# A nanobody against an Azospirillum SPOR domain protein

The binder covered a surface of β-strands and neighbouring loops, bordered by a helix, on a SPOR domain-containing protein from an unclassified Azospirillum. All structures and outcomes here were predicted by computation, and none was measured.

Target (possibly one domain of the protein): RAAPAATPAPTPAVVGGSGGWRVQLASVRSEGEAAAEWRRLAGRHSDALGGLSMHVAKVDLGPKGVFYRVQGAGADEARAKSVCAQLRAQNVGCVVVRP

Starting nanobody: QVQLQESGGGLVQAGGSLRLSCAASGRISSIAGSGWFRKAPGKEREFVAAIDLSGRSTYYADSVKGRFAFSRDNAKNTVYLQMNSLKPEDTAVYYCVATPNRIAPDFFEDYLLYWGQGTQVTVSS

Structure prediction before any mutation:
């Protein structure tokens, strides 16, 4: 977290940077917990999340610690927004993540 | 669905303490996070505190850290906010909130799908 803003570079994790929209579903403390949480949510909400793949984004929040964001990947914009709308209608939080 | 009912608000003098309670009912087995927000007149709603399912990860707004303590009674499906060293600035309606999502301090507000009715806390100077 030391460096002041470098120009953002495309990340390799944004496959097809033109279509790599994601839906963010949780933030947990380990990769194992992230995998378990993805399985729980994808199983309970297979209509909304079917066809998406698990993507885990590691985030270092400095003094607050390291977190693992559980995301569903492989959507375009319309699909990501539809997924989040479906989940929110079923009382599950969801955030659309741009590529 | 999940229903949340707050209690424990009231009038207290500066420096005093209150304990808020939030009892949950309904499909509570789906809840993975819980917390408190507050709304003062003329101000935007403000995060106060949150806890994840483990009960071991609690998060606090900087303005209340060290004064407020979040806790949970699993047998009663109830969470508590112990508020100590209260200040007039803490005056607000306090809302219990819950979510089925696992949460972290940078990733909580966007998942708040269940809200209680609110309980007024007034701190007189």
């Amino acid at each position: 977290r030391a460096a002041p803003a470098a120009t953002p570079a495309p990340t390799p994790a944004v496959v097809g940077g033109s279509g790599g929209w994601r839906v963010q579903l949780a933030s947990v403390r380990s990769e194992g917990e992230a995998a378990a949480e993805w399985r729980r949510l994808a199983g309970r909400h297979s209509d909304a999340l079917g066809g998406l793949s698990m993507h885990v984004a590691k985030v270092d929040l400095g003094p607050k610690g390291v977190f693992y964001r559980v995301q569903g990947a492989g959507a375009d914009e319309a699909r990501a927004k539809s997924v989040c709308a479906q989940l929110r209608a079923q009382n599950v939080g969801c955030v659309v993540v741009r590529p | 669905q999940v229903q949340l009912q707050e209690s424990g608000g009231g009038l207290v003098q500066a420096g005093g303490s209150l304990r808020l309670s939030c009892a949950a009912s309904g499909r509570i087995s789906s809840i993975a996070g819980s917390g408190w927000f507050r709304k003062a007149p003329g101000k935007e709603r403000e995060f106060v505190a949150a806890i994840d399912l483990s009960g071991r990860s609690t998060y606090y707004a900087d303005s209340v850290k060290g004064r407020f303590a979040f806790s949970r009674d699993n047998a009663k499906n109830t969470v508590y906010l112990q508020m100590n060293s209260l200040k007039p600035e803490d005056t607000a309606v306090y809302y219990c909130v819950a979510t089925p999502n696992r949460i972290a301090p940078d990733f909580f507000e966007d998942y708040l799908l269940y809200w209680g009715q609110g309980t007024q806390v007034t701190v007189s100077s």

Residues are numbered sequentially along each chain, without an antibody numbering scheme. Every substitution was made in the nanobody and compared with the baseline, the best design up to that point.

## R102Y

R102Y decreased predicted affinity sharply, leaving no reliable pose. In CDR3, Arg102 had paired its backbone with target Ser27, touched Val28 and Glu37, and formed a salt bridge with Glu33. Tyrosine lacks the charge for that bridge, a likely cause.

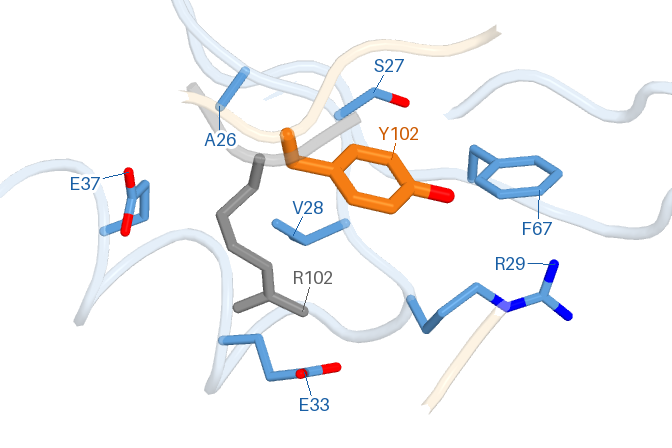
R102Y (old side chain gray, new orange) laid onto the earlier pose, near target Ser27, Val28, Glu33 and Glu37 (blue). Each close-up shows one of several predicted models, with close polar atoms joined by dashes; a bond that most other predictions lack is treated as absent in the text.

## I103R

The predicted effect of I103R was strongly negative, and the pose became uncertain. CDR3 Ile103 had only grazed target Ser27. A long, charged side chain may not fit beside this strand.

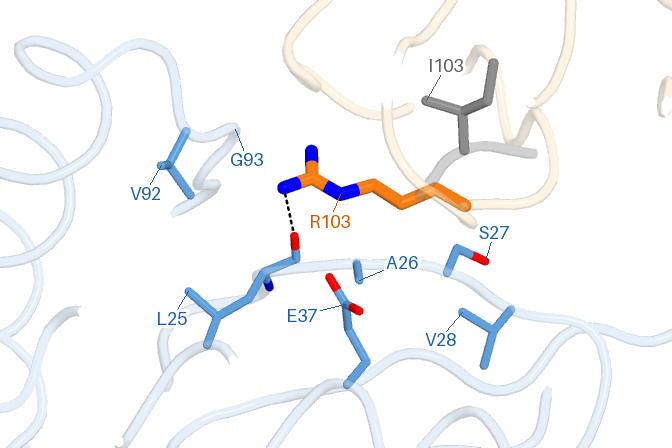
I103R near target Leu25, Ala26 and Ser27.

## Y114V

With Y114V, predicted affinity decreased and the binder could not be placed reliably. CDR3 Tyr114 had rested against target Asn91, which the shorter valine may not reach.

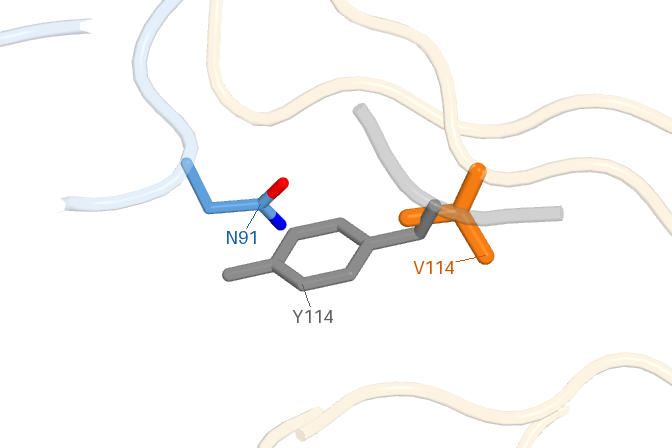
Y114V beside target Asn91.

## R27L and S30D

Together, R27L and S30D in CDR1 had a negative predicted effect, with no dependable pose. Binder Arg27 had lacked a stable contact, and Ser30 had only brushed target Arg44, so the contacts do not explain the result.

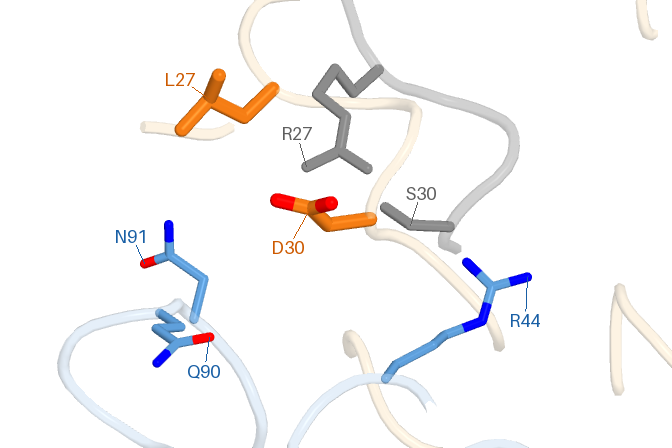
R27L and S30D with target Arg44, Gln90 and Asn91.

## F107D

F107D increased predicted affinity and entered the baseline. CDR3 Phe107 had leaned on target Gln24, whereas aspartate hydrogen-bonded to it and formed a salt bridge with Arg69. Binder Ile103 also gained contact with target Ala26. The polar pairing apparently outweighed lost contacts with target Lys64, Val95 and Asn91.

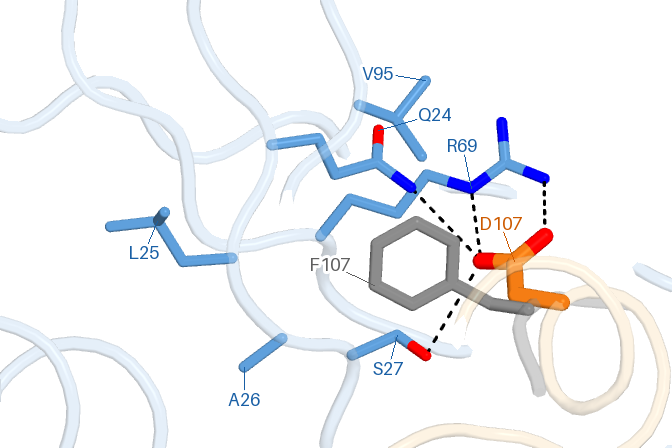
F107D near target Gln24 and Arg69.

## R102L

Predicted affinity fell steeply with R102L, and no credible pose emerged. Like tyrosine, leucine cannot replace the salt bridge to target Glu33, suggesting that hydrophobic bulk is no substitute for charge here.

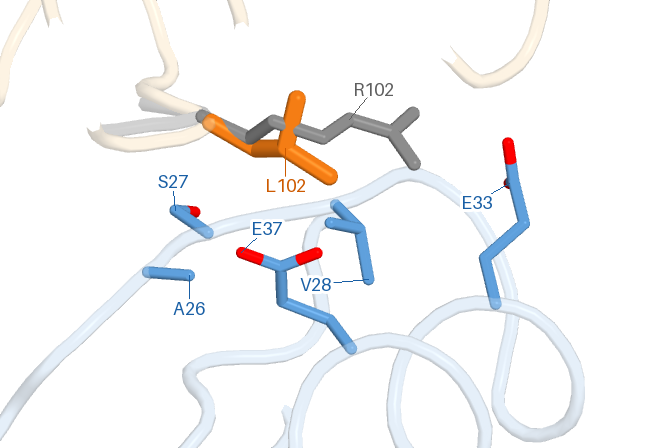
R102L near target Ser27, Val28 and Glu33.

## A104Y and D107Y

Combining A104Y and D107Y was strongly negative in the prediction and left the pose unresolved. Binder Ala104 had hydrogen-bonded through its backbone to target Ser27 and touched Phe67, while Asp107 had engaged Gln24 and Arg69. Crowding, loss of the salt bridge, or both could be responsible.

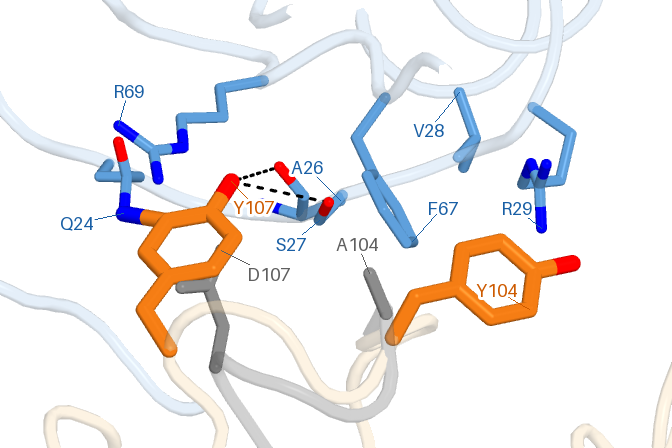
A104Y and D107Y near target Gln24, Ser27, Phe67 and Arg69.

## I103V

I103V had a positive predicted effect and was carried forward. Valine kept isoleucine's contact with target Ala26, although binder Asp107 lost its hydrogen bond to Gln24. The contacts show no obvious gain, but a smaller side chain may sit more easily against the strand.

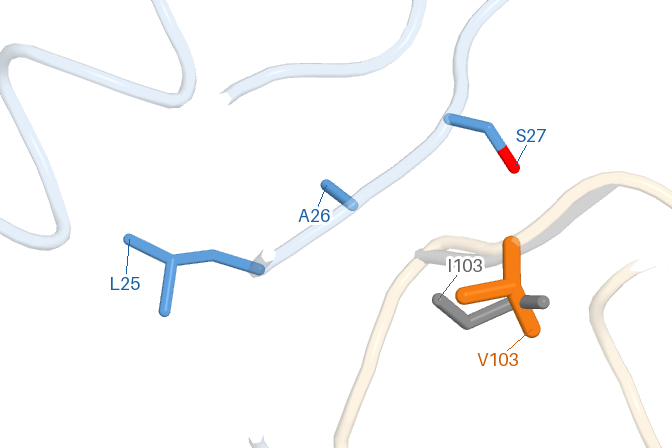
I103V beside target Leu25, Ala26 and Ser27.

## D110E and Y111F

Predicted affinity increased with D110E and Y111F, and both CDR3 substitutions joined the baseline. The longer Glu110 settled against target Val95, which aspartate had only skimmed. Phe111 gave up tyrosine's hydrogen bonds to target Gln24 but kept the ring's contacts with Gln24, Leu25, Gly93, Cys94 and Val95. Binder Asp107 regained its bond to Gln24. Neither substitution was tested alone, so the gain belongs to the pair.

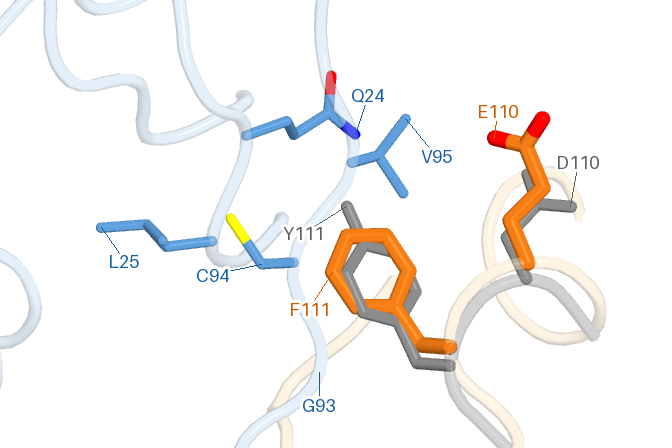
D110E and Y111F with target Gln24, Leu25, Gly93, Cys94 and Val95.

## L113E

L113E decreased predicted affinity. CDR3 Leu113 had covered target Asn91, Val92 and Gly93, but glutamate touched only Gly93, and binder Phe111 lost contact with Cys94. A charged group probably covers this uncharged loop less well.

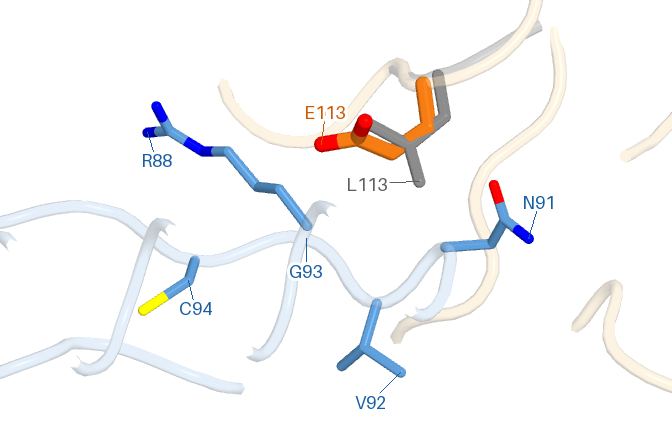
L113E near target Asn91, Val92 and Gly93.

## A104P

A104P produced a large decrease in predicted affinity. Proline touched target Ser27 and Phe67 but lost alanine's backbone hydrogen bonds to Ser27. Its missing amide hydrogen plausibly disrupted the pairing. Binder Pro100 also left target Val92, and Asp106 lost its salt bridge to Lys64.

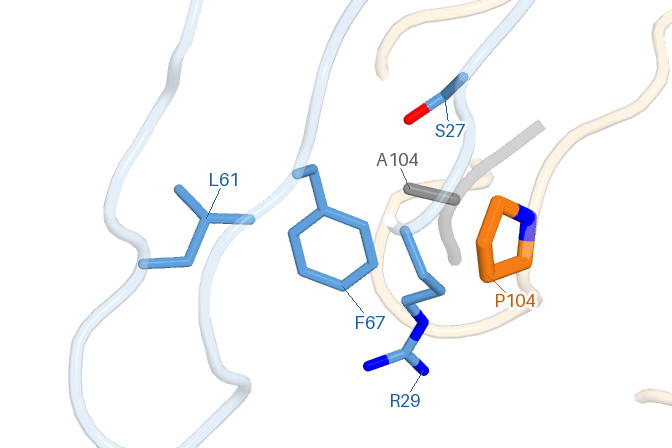
A104P beside target Ser27 and Phe67.

## P100S

For P100S, the predicted effect was strongly negative. CDR3 Pro100 had lain against target Val92, whereas serine hydrogen-bonded to the Asn91 backbone. Binder Val103 and Phe111 lost contact with target Ala26 and Cys94, respectively, hinting that proline's rigid ring had organized the loop.

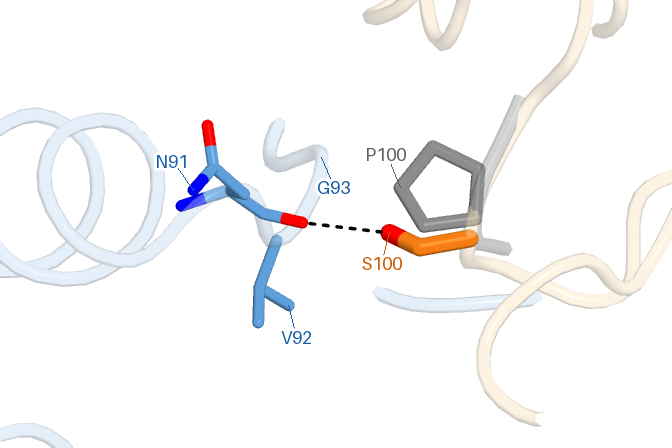
P100S near target Asn91 and Val92.

## P100F

P100F also lowered predicted affinity greatly. Phenylalanine met target Asn91 instead of Val92. Binder Val103 left target Ala26, and Ala104 lost a hydrogen bond to Ser27. Hydrophobicity apparently could not replace proline's shape.

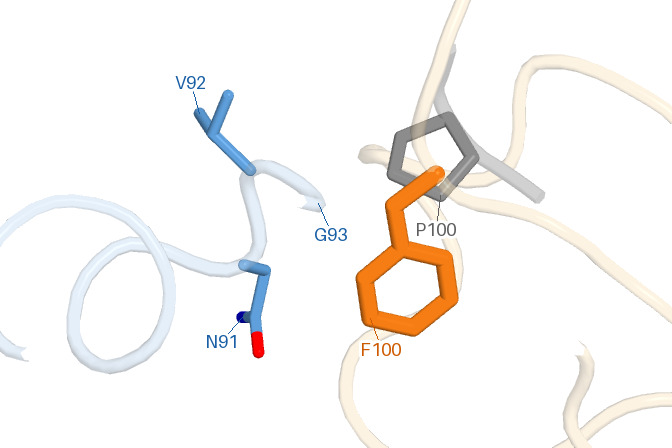
P100F near target Asn91, Val92 and Gly93.

## D106W and L113I

A large drop in predicted affinity followed D106W and L113I. Binder Asp106 had touched target Leu61 and formed a salt bridge with Lys64. Tryptophan touched both, plus Phe67, but without the bridge. Ile113 kept none of leucine's steady contacts with target Asn91, Val92 and Gly93. Other contacts rearranged too, and neither substitution can be blamed alone.

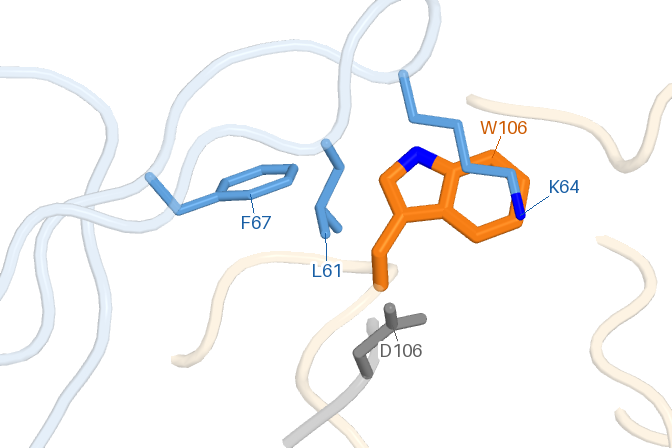
D106W with target Leu61, Lys64 and Phe67.

## P100Q

Predicted affinity decreased sharply with P100Q. Yet glutamine kept the contact with target Val92 and added hydrogen bonds to Arg40 and the Gln90 and Asn91 backbones, while binder Phe111 lost Cys94. Serine, phenylalanine and glutamine all lack proline's backbone constraint, which probably mattered more than any local contact.

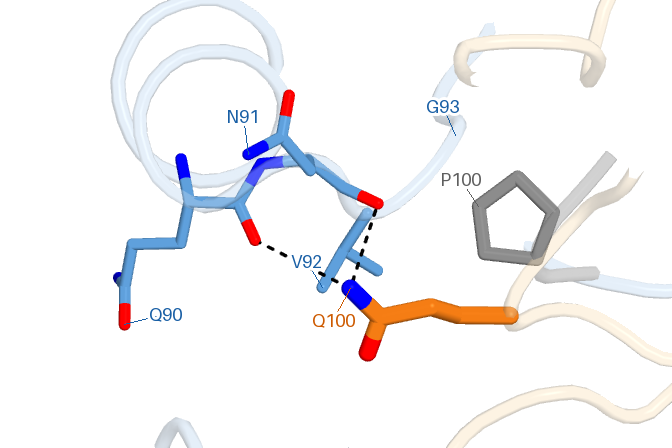
P100Q near target Gln90, Asn91 and Val92.

## A104P and L113E

Pairing A104P with L113E had a strongly negative predicted effect, and the pose shifted. Binder Pro104 again lacked the hydrogen bonds to target Ser27, and Glu113 traded leucine's loop contacts for a salt bridge with Arg88. Binder Arg102 gained a bridge to target Glu37, but the new ion pairs evidently did not compensate.

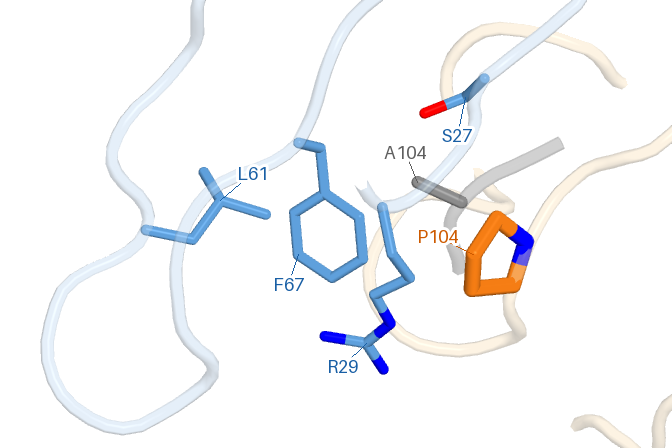
A104P near target Ser27, Arg29, Leu61 and Phe67.

## N101D

N101D cut predicted affinity heavily and gave no trustworthy pose. CDR3 Asn101 had hydrogen-bonded to the backbones of target Leu25 and Gly93. Aspartate is similar in size but replaces the donor amide with a charge, probably a poor match for backbone carbonyls.

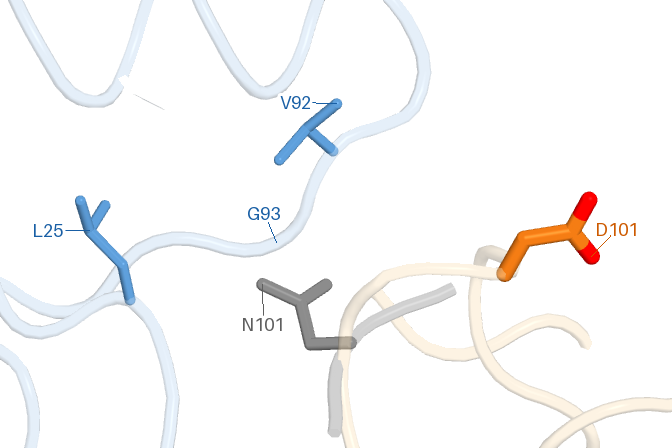
N101D laid onto the earlier pose, near target Leu25, Val92 and Gly93.

## D106L

The predicted effect of D106L was negative. Leucine touched target Lys64 and Phe67 but lost aspartate's Leu61 contact and Lys64 salt bridge. Target Val92, Phe67 and Gly93 also lost contact with binder Pro100, Pro105 and Leu113, respectively. As with tryptophan, hydrophobic contact seemingly could not replace the charge.

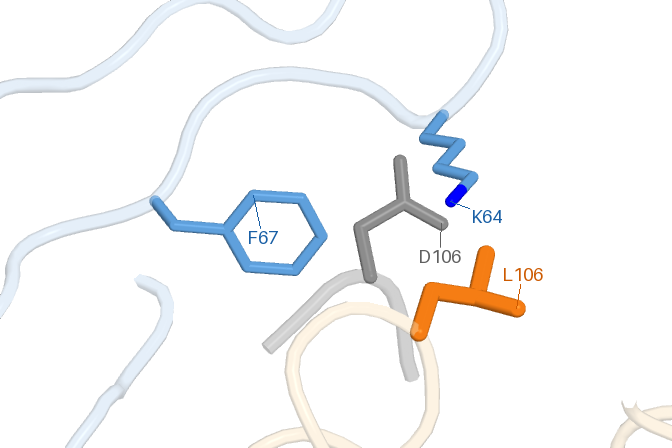
D106L near target Lys64 and Phe67, with the old binder laid onto the new pose.

## The final design and what the target favors

The best design carried I103V, F107D, D110E and Y111F. Its predicted affinity was much higher than that of the starting nanobody, and its interface was modelled with moderate confidence.

Final nanobody: QVQLQESGGGLVQAGGSLRLSCAASGRISSIAGSGWFRKAPGKEREFVAAIDLSGRSTYYADSVKGRFAFSRDNAKNTVYLQMNSLKPEDTAVYYCVATPNRVAPDDFEEFLLYWGQGTQVTVSS

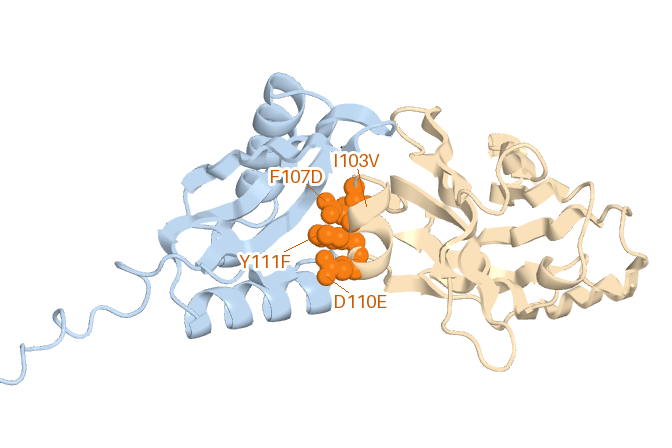
The final complex, with the target pale blue, the binder pale orange and the side chains that differ from the start as orange spheres.

The predictions favor a CDR3 that pairs its backbone with target Ser27 through binder Arg102 and Ala104. They favor rigid proline at binder position 100, asparagine at 101 to bond with the target backbone, and compact valine at 103 against Ala26.

Around that core, the predictions favor complementary charges: binder Arg102 for target Glu33, Asp106 for Lys64, and Asp107 for Arg69. The target stretch from Asn91 to Val95 appears best covered by Leu113 and an aromatic ring at binder position 111, with Glu110 alongside, though Phe111 and Glu110 were only tested together.

The predictions argue against replacing Pro100, putting proline at 104, introducing charge at 101, 103 or 113, shortening Tyr114 to valine, or trading salt bridges for hydrophobic bulk.